A binder for this site on kinesin light chain from Triparma had to cover a largely nonpolar helical surface with charged side chains at its margins. The chemical problem was to shield that surface from water without crowding it or burying an unpaired charge.

Target sequence: MGYNELRSCKGKRGRVRNRLHVREAFGEENVVTLNTLNQLGCRLQENGELEESRKVKERCLAGQERVLGEDHKDTLATVMNLGAVYHELEDYEKALEYYERALKGYEKTLGRTHPSTLDTVMNIATVYMDGLKDFGKAE

The starting design was a 63-residue minibinder with two helices: MSRKEMMRLLRKIKKLLKILKIRIEESDDEDLDELSERADRLWKGLEEVKEEMEEEEEEEEEE

The predicted pose of the binder on its target:
Amino acid sequence: MGYNELRSCKGKRGRVRNRLHVREAFGEENVVTLNTLNQLGCRLQENGELEESRKVKERCLAGQERVLGEDHKDTLATVMNLGAVYHELEDYEKALEYYERALKGYEKTLGRTHPSTLDTVMNIATVYMDGLKDFGKAE
Amino acid sequence: MSRKEMMRLLRKIKKLLKILKIRIEESDDEDLDELSERADRLWKGLEEVKEEMEEEEEEEEEE
Repeated sequence: MGYNELRSCKGKRGRVRNRLHVREAFGEENVVTLNTLNQLGCRLQENGELEESRKVKERCLAGQERVLGEDHKDTLATVMNLGAVYHELEDYEKALEYYERALKGYEKTLGRTHPSTLDTVMNIATVYMDGLKDFGKAE
Repeated sequence: MSRKEMMRLLRKIKKLLKILKIRIEESDDEDLDELSERADRLWKGLEEVKEEMEEEEEEEEEE
């Protein structure tokens, strides 16, 4: 009995080093925890705590990628939200990185004319415009 | 950022807005009026930046 449990755990541990990353992420970053992280990140953003919002949302994104996959609707929504946070931080290069990833994901899963896809195109254009206005005024 | 890079960005933004307007017209979703209005406002802002660049260029040539 003890040997079977130890062998089962050890057998899982040996193969589970690759699955350990998945299992640890799943055990610590389950769907309920990921939803809580998402809500916290949004509230931090609303309060103007942009750097903390970014950190929380990046942790949430990493967990969603492992648990739900890169093209899952919740994963893509977090990618979009990170783009918005970086946009507010005036890190336009990072904002574009995340928005372009979201655009590719939304085009693949929802189509080129879906409102979420169109919003993303608009957000990319807005980031470019804000960057252009900043450089034009700074001259 | 050089003037050349600013003109590239201006053209890129115009291209994105044209793509957006085309996709809005291709969509059967009638709830896209607000997005179309945002695009029009952004286009107007883009023209203002272009005018500022043209005014700056004229001042340099008149020197």

All structures and changes in binding were computational predictions, not measured results. Each trial was compared with the baseline, the best design up to that point. Mutations were made only in the binder, and residues numbered 100 or higher belong to the target.

## Trial 1

The combination p.Leu9Phe + p.Leu10Ala + p.Leu42Ile was disfavored by the calculation. In helix 2, Leu42 had spanned target Met122, Ala125 and Met129, whereas isoleucine reached only Met122. In helix 1, Phe9 added target Gly131 to its neighbors, and Ala10 grazed Leu132. Reduced coverage at position 42 was a plausible cause, although it was not isolated.

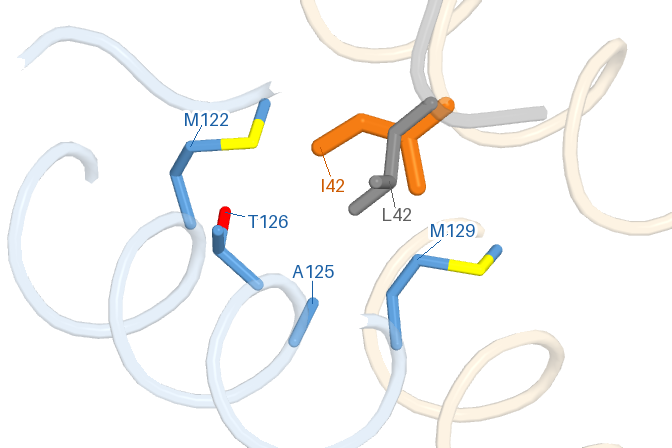
The p.Leu42Ile site, with the old side chain in gray, the new one in orange, and target Met122, Ala125, Thr126 and Met129 in blue. Only one of the repeated predictions is pictured each time, with dashes for its possible hydrogen bonds; the text follows the consensus of the predictions, so the two can differ.

## Trial 2

With p.Glu26Val, predicted binding was weaker. Glu26, at the end of helix 1, had only brushed target Thr113, and valine found no lasting partner. Binder Arg23 gained contacts with the nearby target loop, while Val49 lost target Leu132. These mixed changes did not clearly explain the result.

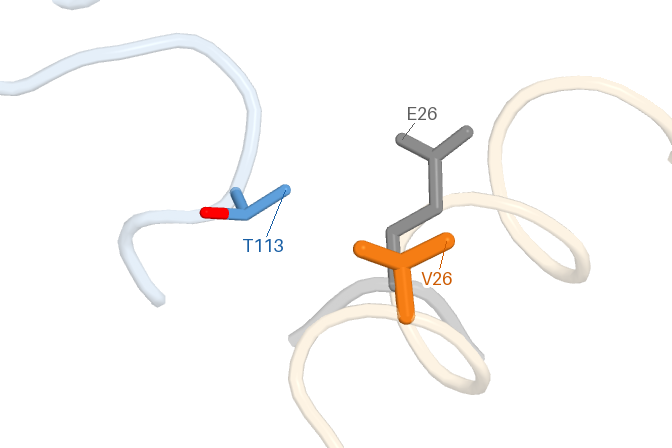
The p.Glu26Val site beside target Thr113.

## Trial 3

The pair p.Ile13Trp + p.Leu35Trp was strongly disfavored by the calculation. Ile13 had rested against target Tyr128 and Met129, and Leu35 against Leu118 and Met122. The variant could not be placed reliably, perhaps because a bulky indole on each helix exceeded the available space.

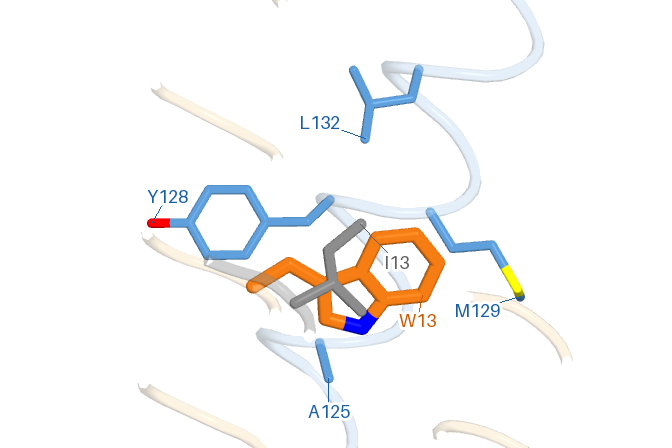
The p.Ile13Trp site with target Ala125, Tyr128, Met129 and Leu132.

## Trial 4

After p.Leu9Lys + p.Lys12Asp + p.Arg23Ala, predicted binding was much weaker, and no dependable complex emerged. Leu9 and Lys12 had both lain against target Tyr128, and Arg23 had formed a salt bridge with Glu107. Placing charge on a nonpolar patch and removing that ion pair were both possible costs.

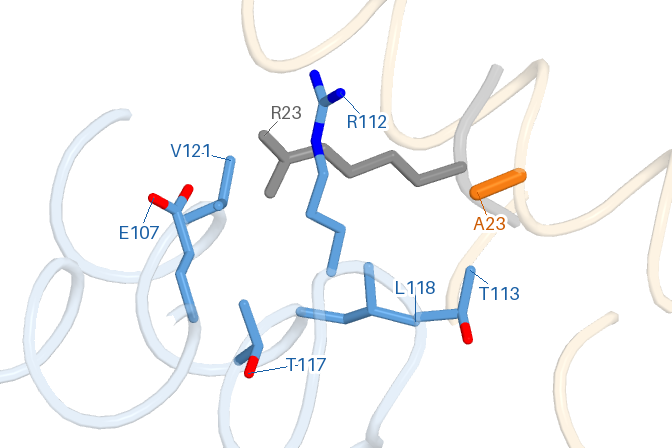
The p.Arg23Ala site with target Glu107, Arg112 and Leu118.

## Trial 5

The single mutation p.Leu9Val was favored by the calculation and entered the baseline. Valine touched the same target residues as leucine, Tyr128 and Leu132. The shorter nonpolar side chain may have fitted more comfortably, but the contacts alone did not account for the gain.

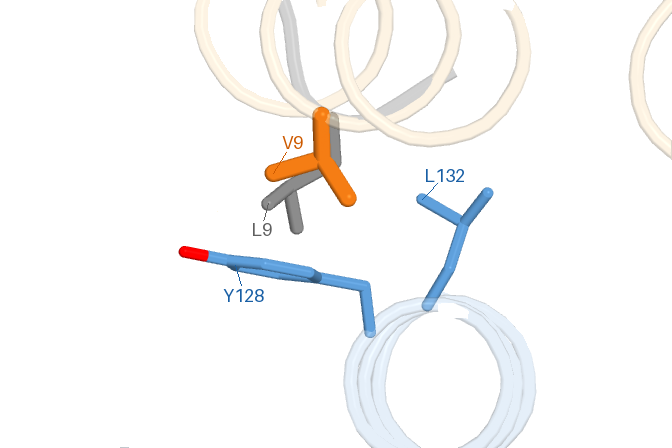
The p.Leu9Val site with target Tyr128 and Leu132.

## Trial 6

Introducing p.Met6His + p.Arg38Gln made predicted binding much weaker. His6, early in helix 1, kept target Leu132 and added Phe135. Gln38, in helix 2, stayed against Met122 but lacked the hydrogen bond that arginine had made to Asn123. That loss did not establish the cause, since the two mutations were not separated.

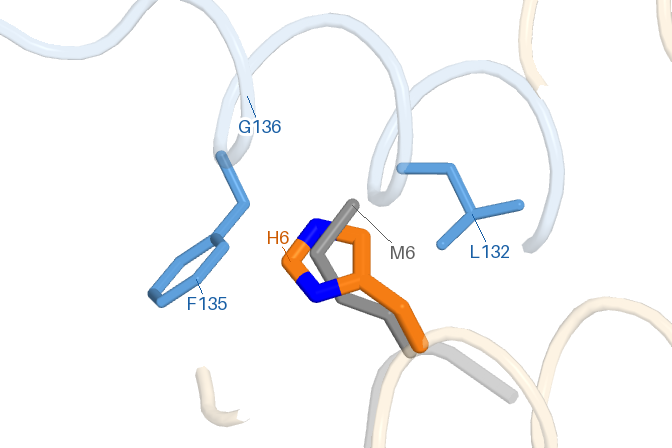
The p.Met6His site with target Leu132, Phe135 and Gly136.

## Trial 7

The set p.Met1Ile + p.Leu20Ile + p.Ser27Pro was heavily disfavored by the calculation, leaving the binder's position uncertain. Met1 had contacted target Phe135, Leu20 had nestled among Leu118, Val121 and Met122, and Ser27 had skimmed Thr113. A β-branched side chain at position 20 might have fitted poorly, or proline might have distorted the loop between the helices.

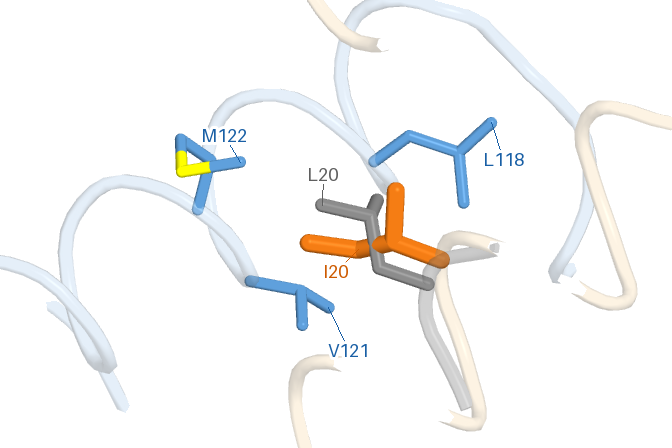
The p.Leu20Ile site with target Leu118, Val121 and Met122.

## Trial 8

For p.Ile13Ala + p.Arg23Gln, predicted binding was far weaker. Ala13 retained target Tyr128 but fell short of Met129. Gln23 still lay against Arg112 and Leu118 but, being neutral, could not keep the salt bridge to Glu107. Helix 1 thus lost both nonpolar coverage and an ion pair, either of which could have mattered.

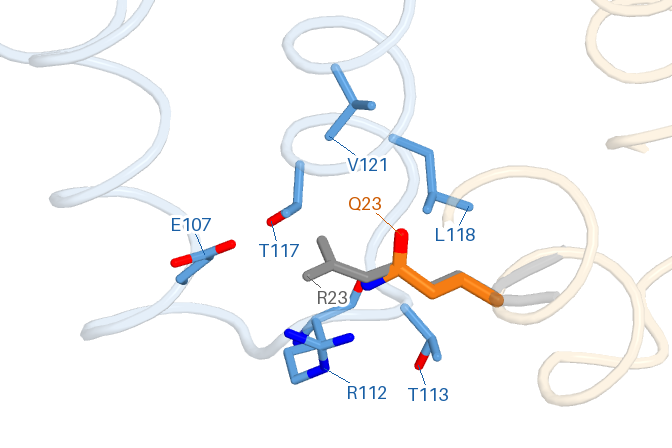
The p.Arg23Gln site with target Glu107, Arg112 and Leu118.

## Trial 9

Together, p.Gly45Glu + p.Val49Ile gave stronger predicted binding, and both were carried forward. Gly45 had scarcely reached target Met129, whereas glutamate formed a salt bridge with Lys133. Ile49 kept Leu132 and extended to Met129. Charge pairing, fuller packing and the removal of a flexible glycine from helix 2 may all have helped. The gain came despite the loss of the hydrogen bond from binder Arg38 to target Asn123.

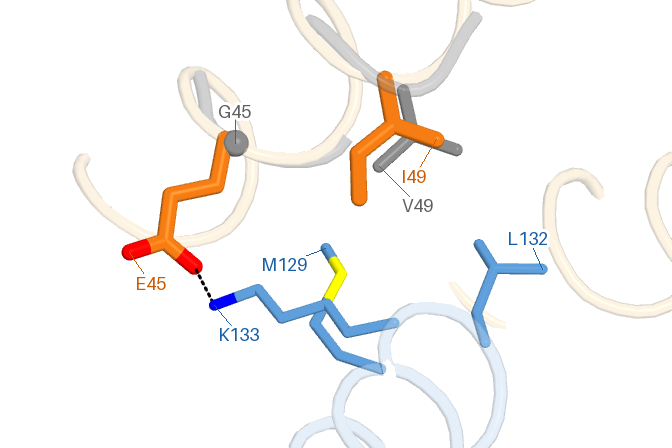
The p.Gly45Glu + p.Val49Ile sites with target Met129, Leu132 and Lys133.

## Trial 10

The variant p.Met1Leu + p.Leu16Trp + p.Ser27His was strongly disfavored by the calculation and yielded no trustworthy binding geometry. Leu16 had sat centrally against target Val121, Ile124, Ala125 and Tyr128, while Met1 and Ser27 were peripheral. Crowding by tryptophan was a reasonable inference, though the other mutations could have contributed.

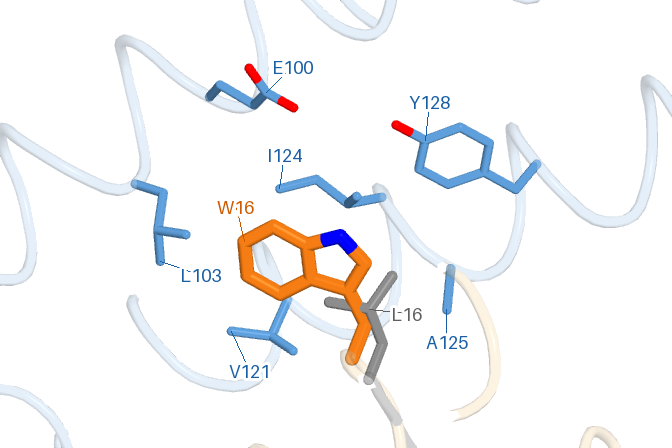
The p.Leu16Trp site with target Val121, Ile124, Ala125 and Tyr128.

## Trial 11

With p.Met6Gln + p.Ile19Asp + p.Leu46Thr, predicted binding was stronger, and all three joined the baseline. Ile19, in helix 1, had lacked a consistent partner, but aspartate formed a salt bridge with target Arg112, whose backbone also gained a hydrogen bond from binder Arg23. Gln6 kept Leu132 while releasing Phe135, and Thr46 remained on Met129. The new polar interactions offered the simplest explanation, although no mutation was tested alone.

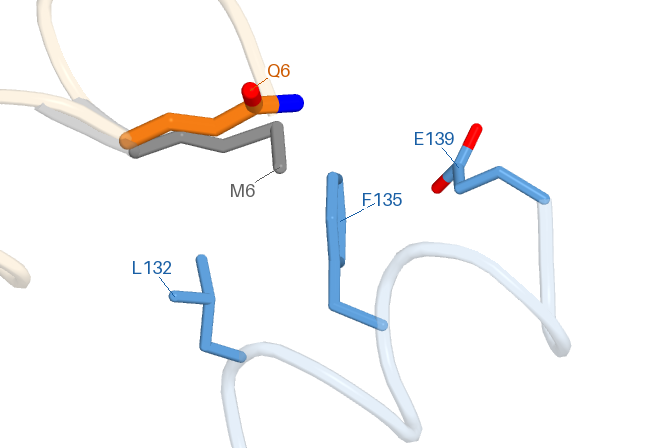
The p.Met6Gln site with target Leu132, Phe135 and Glu139.

## Trial 12

Applying p.Arg8Ala + p.Leu10Ala + p.Leu16Ile left predicted binding essentially unchanged, and the baseline was retained. Position 8 stayed clear of the target, and Ala10 kept only a trace of leucine's contact with Leu132. Ile16 held Ala125 and Tyr128 but lost Ile124. These losses were apparently minor or offset by new packing from binder Arg23 and Glu45.

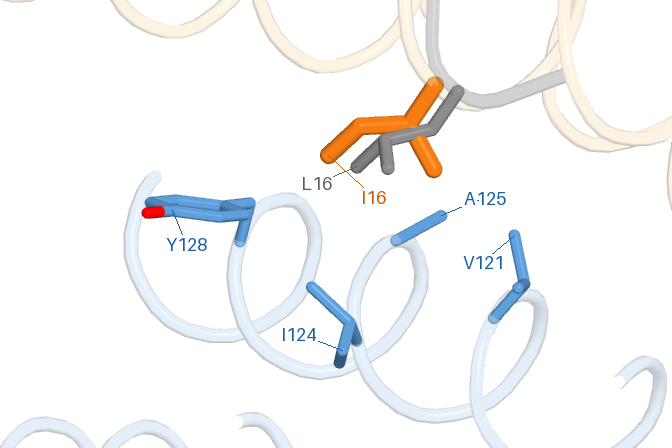
The p.Leu16Ile site with target Val121, Ile124, Ala125 and Tyr128.

## Trial 13

The combination p.Leu20Trp + p.Asp29Met + p.Glu45Phe was sharply disfavored by the calculation. Trp20 kept leucine's target neighbors, and Met29 reached from the loop to Pro115 and Leu118, but binder Leu32 and Leu35 both lost Leu118. Phe45 traded the Lys133 salt bridge for packing against Met129, Leu132 and Lys133. The added bulk seemed to displace existing interactions.

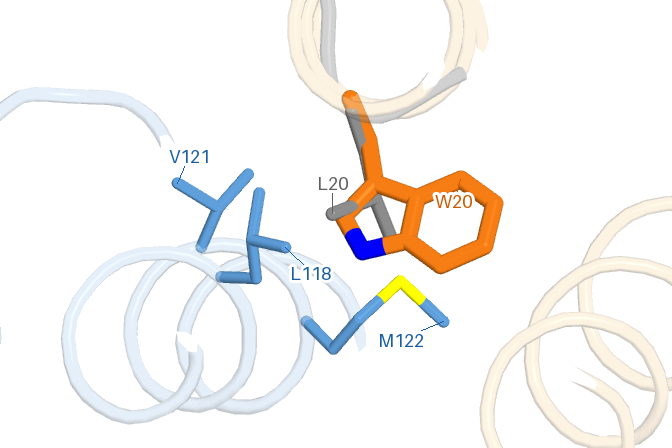
The p.Leu20Trp site with target Leu118, Val121 and Met122.

## Trial 14

After p.Met1Glu + p.Val9Ile + p.Leu20Lys, predicted binding was much weaker, and the complex could not be modelled with confidence. Charges replaced nonpolar side chains facing target Phe135 and the Leu118, Val121 and Met122 patch, where shedding water would probably be costly. The larger Ile9, at a position facing Tyr128 and Leu132, may also have contributed.

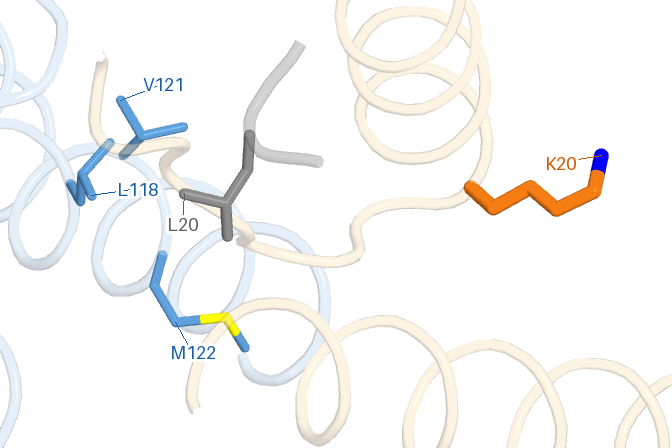
The p.Leu20Lys site, with the variant superimposed on the earlier design's pose, beside target Leu118, Val121 and Met122.

## Trial 15

The set p.Leu16Ile + p.Leu42Asn + p.Ile49Thr was disfavored by the calculation. Asn42 lost target Met122 and Ala125, while Thr49 lost Met129 and only grazed Leu132. Ile16 again gave up Ile124, but had been tolerated in trial 12, so the polar replacements in helix 2 were the likelier cause.

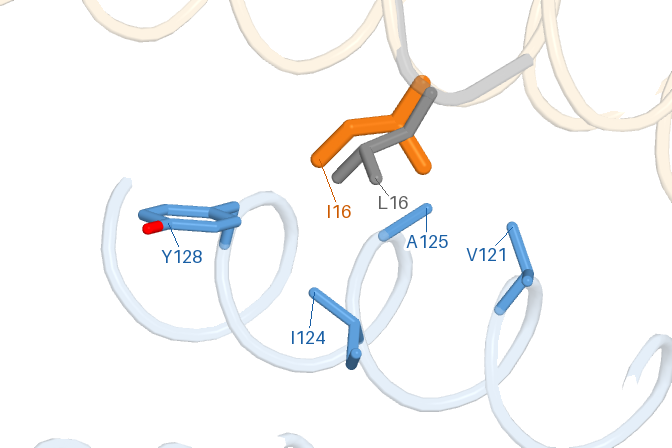
The p.Leu16Ile site beside target Val121, Ile124, Ala125 and Tyr128.

## Trial 16

The pair p.Leu16Ile + p.Ser27Ala made no appreciable difference to predicted binding and was not adopted. Ile16 retained target Ala125 and Tyr128, and Ala27 rested on Thr113 as serine had. Neither the Ile124 contact nor the serine hydroxyl appeared essential.

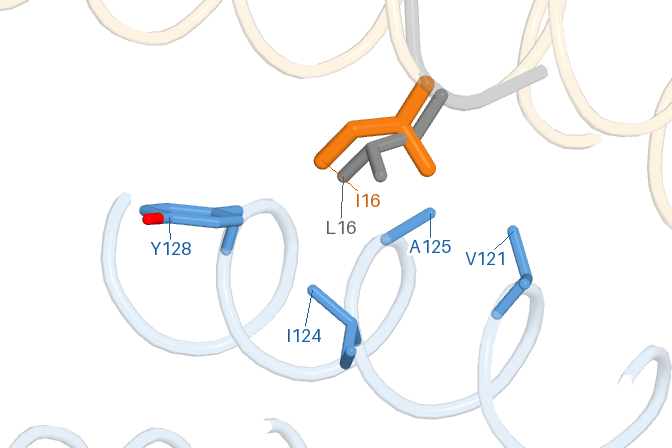
Target Val121, Ile124, Ala125 and Tyr128 around the p.Leu16Ile site.

## Final design

The best design came from trial 11 and carried p.Met6Gln + p.Leu9Val + p.Ile19Asp + p.Gly45Glu + p.Leu46Thr + p.Val49Ile. Its predicted binding was much stronger than that of the starting design, and its interface was modelled with confidence.

Final sequence: MSRKEQMRVLRKIKKLLKDLKIRIEESDDEDLDELSERADRLWKETEEIKEEMEEEEEEEEEE

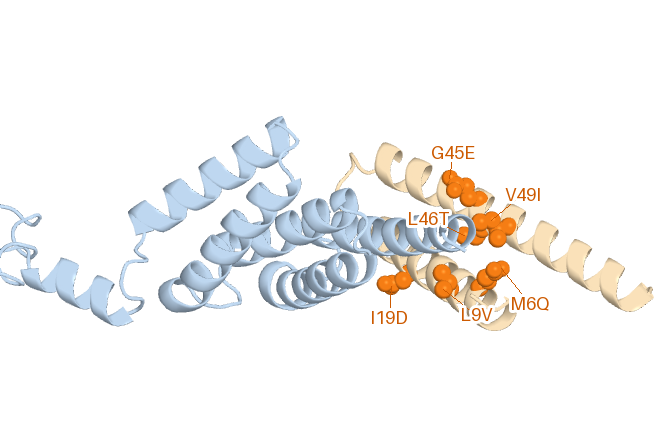
The final complex, with the target in pale blue, the binder in pale orange and the side chains changed from the start as orange spheres.

## Requirements of the site

The predictions favored a core of medium-sized aliphatic side chains along the target surface from Leu118 to Leu132. Binder Val9, Ile13, Leu16 and Leu20 supplied these from helix 1, and Leu35, Leu42 and Ile49 from helix 2. Valine was preferred to leucine at position 9, while position 16 accepted leucine or isoleucine.

At the margins, the favored designs matched the target's charges, pairing binder Arg23 with Glu107 and Glu45 with Lys133. In the final model, Asp19 and Glu26 both paired with target Arg112. Positions 6 and 46 accommodated glutamine and threonine.

The calculation disfavored valine at position 26, as well as variants that put tryptophan or charge into the core, reduced coverage at positions 13, 42 or 49, or removed the salt bridges. Even modest substitutions at positions 20 and 38 appeared in strongly disfavored variants. Because most mutations were tested in groups, most of these individual preferences remained inferences.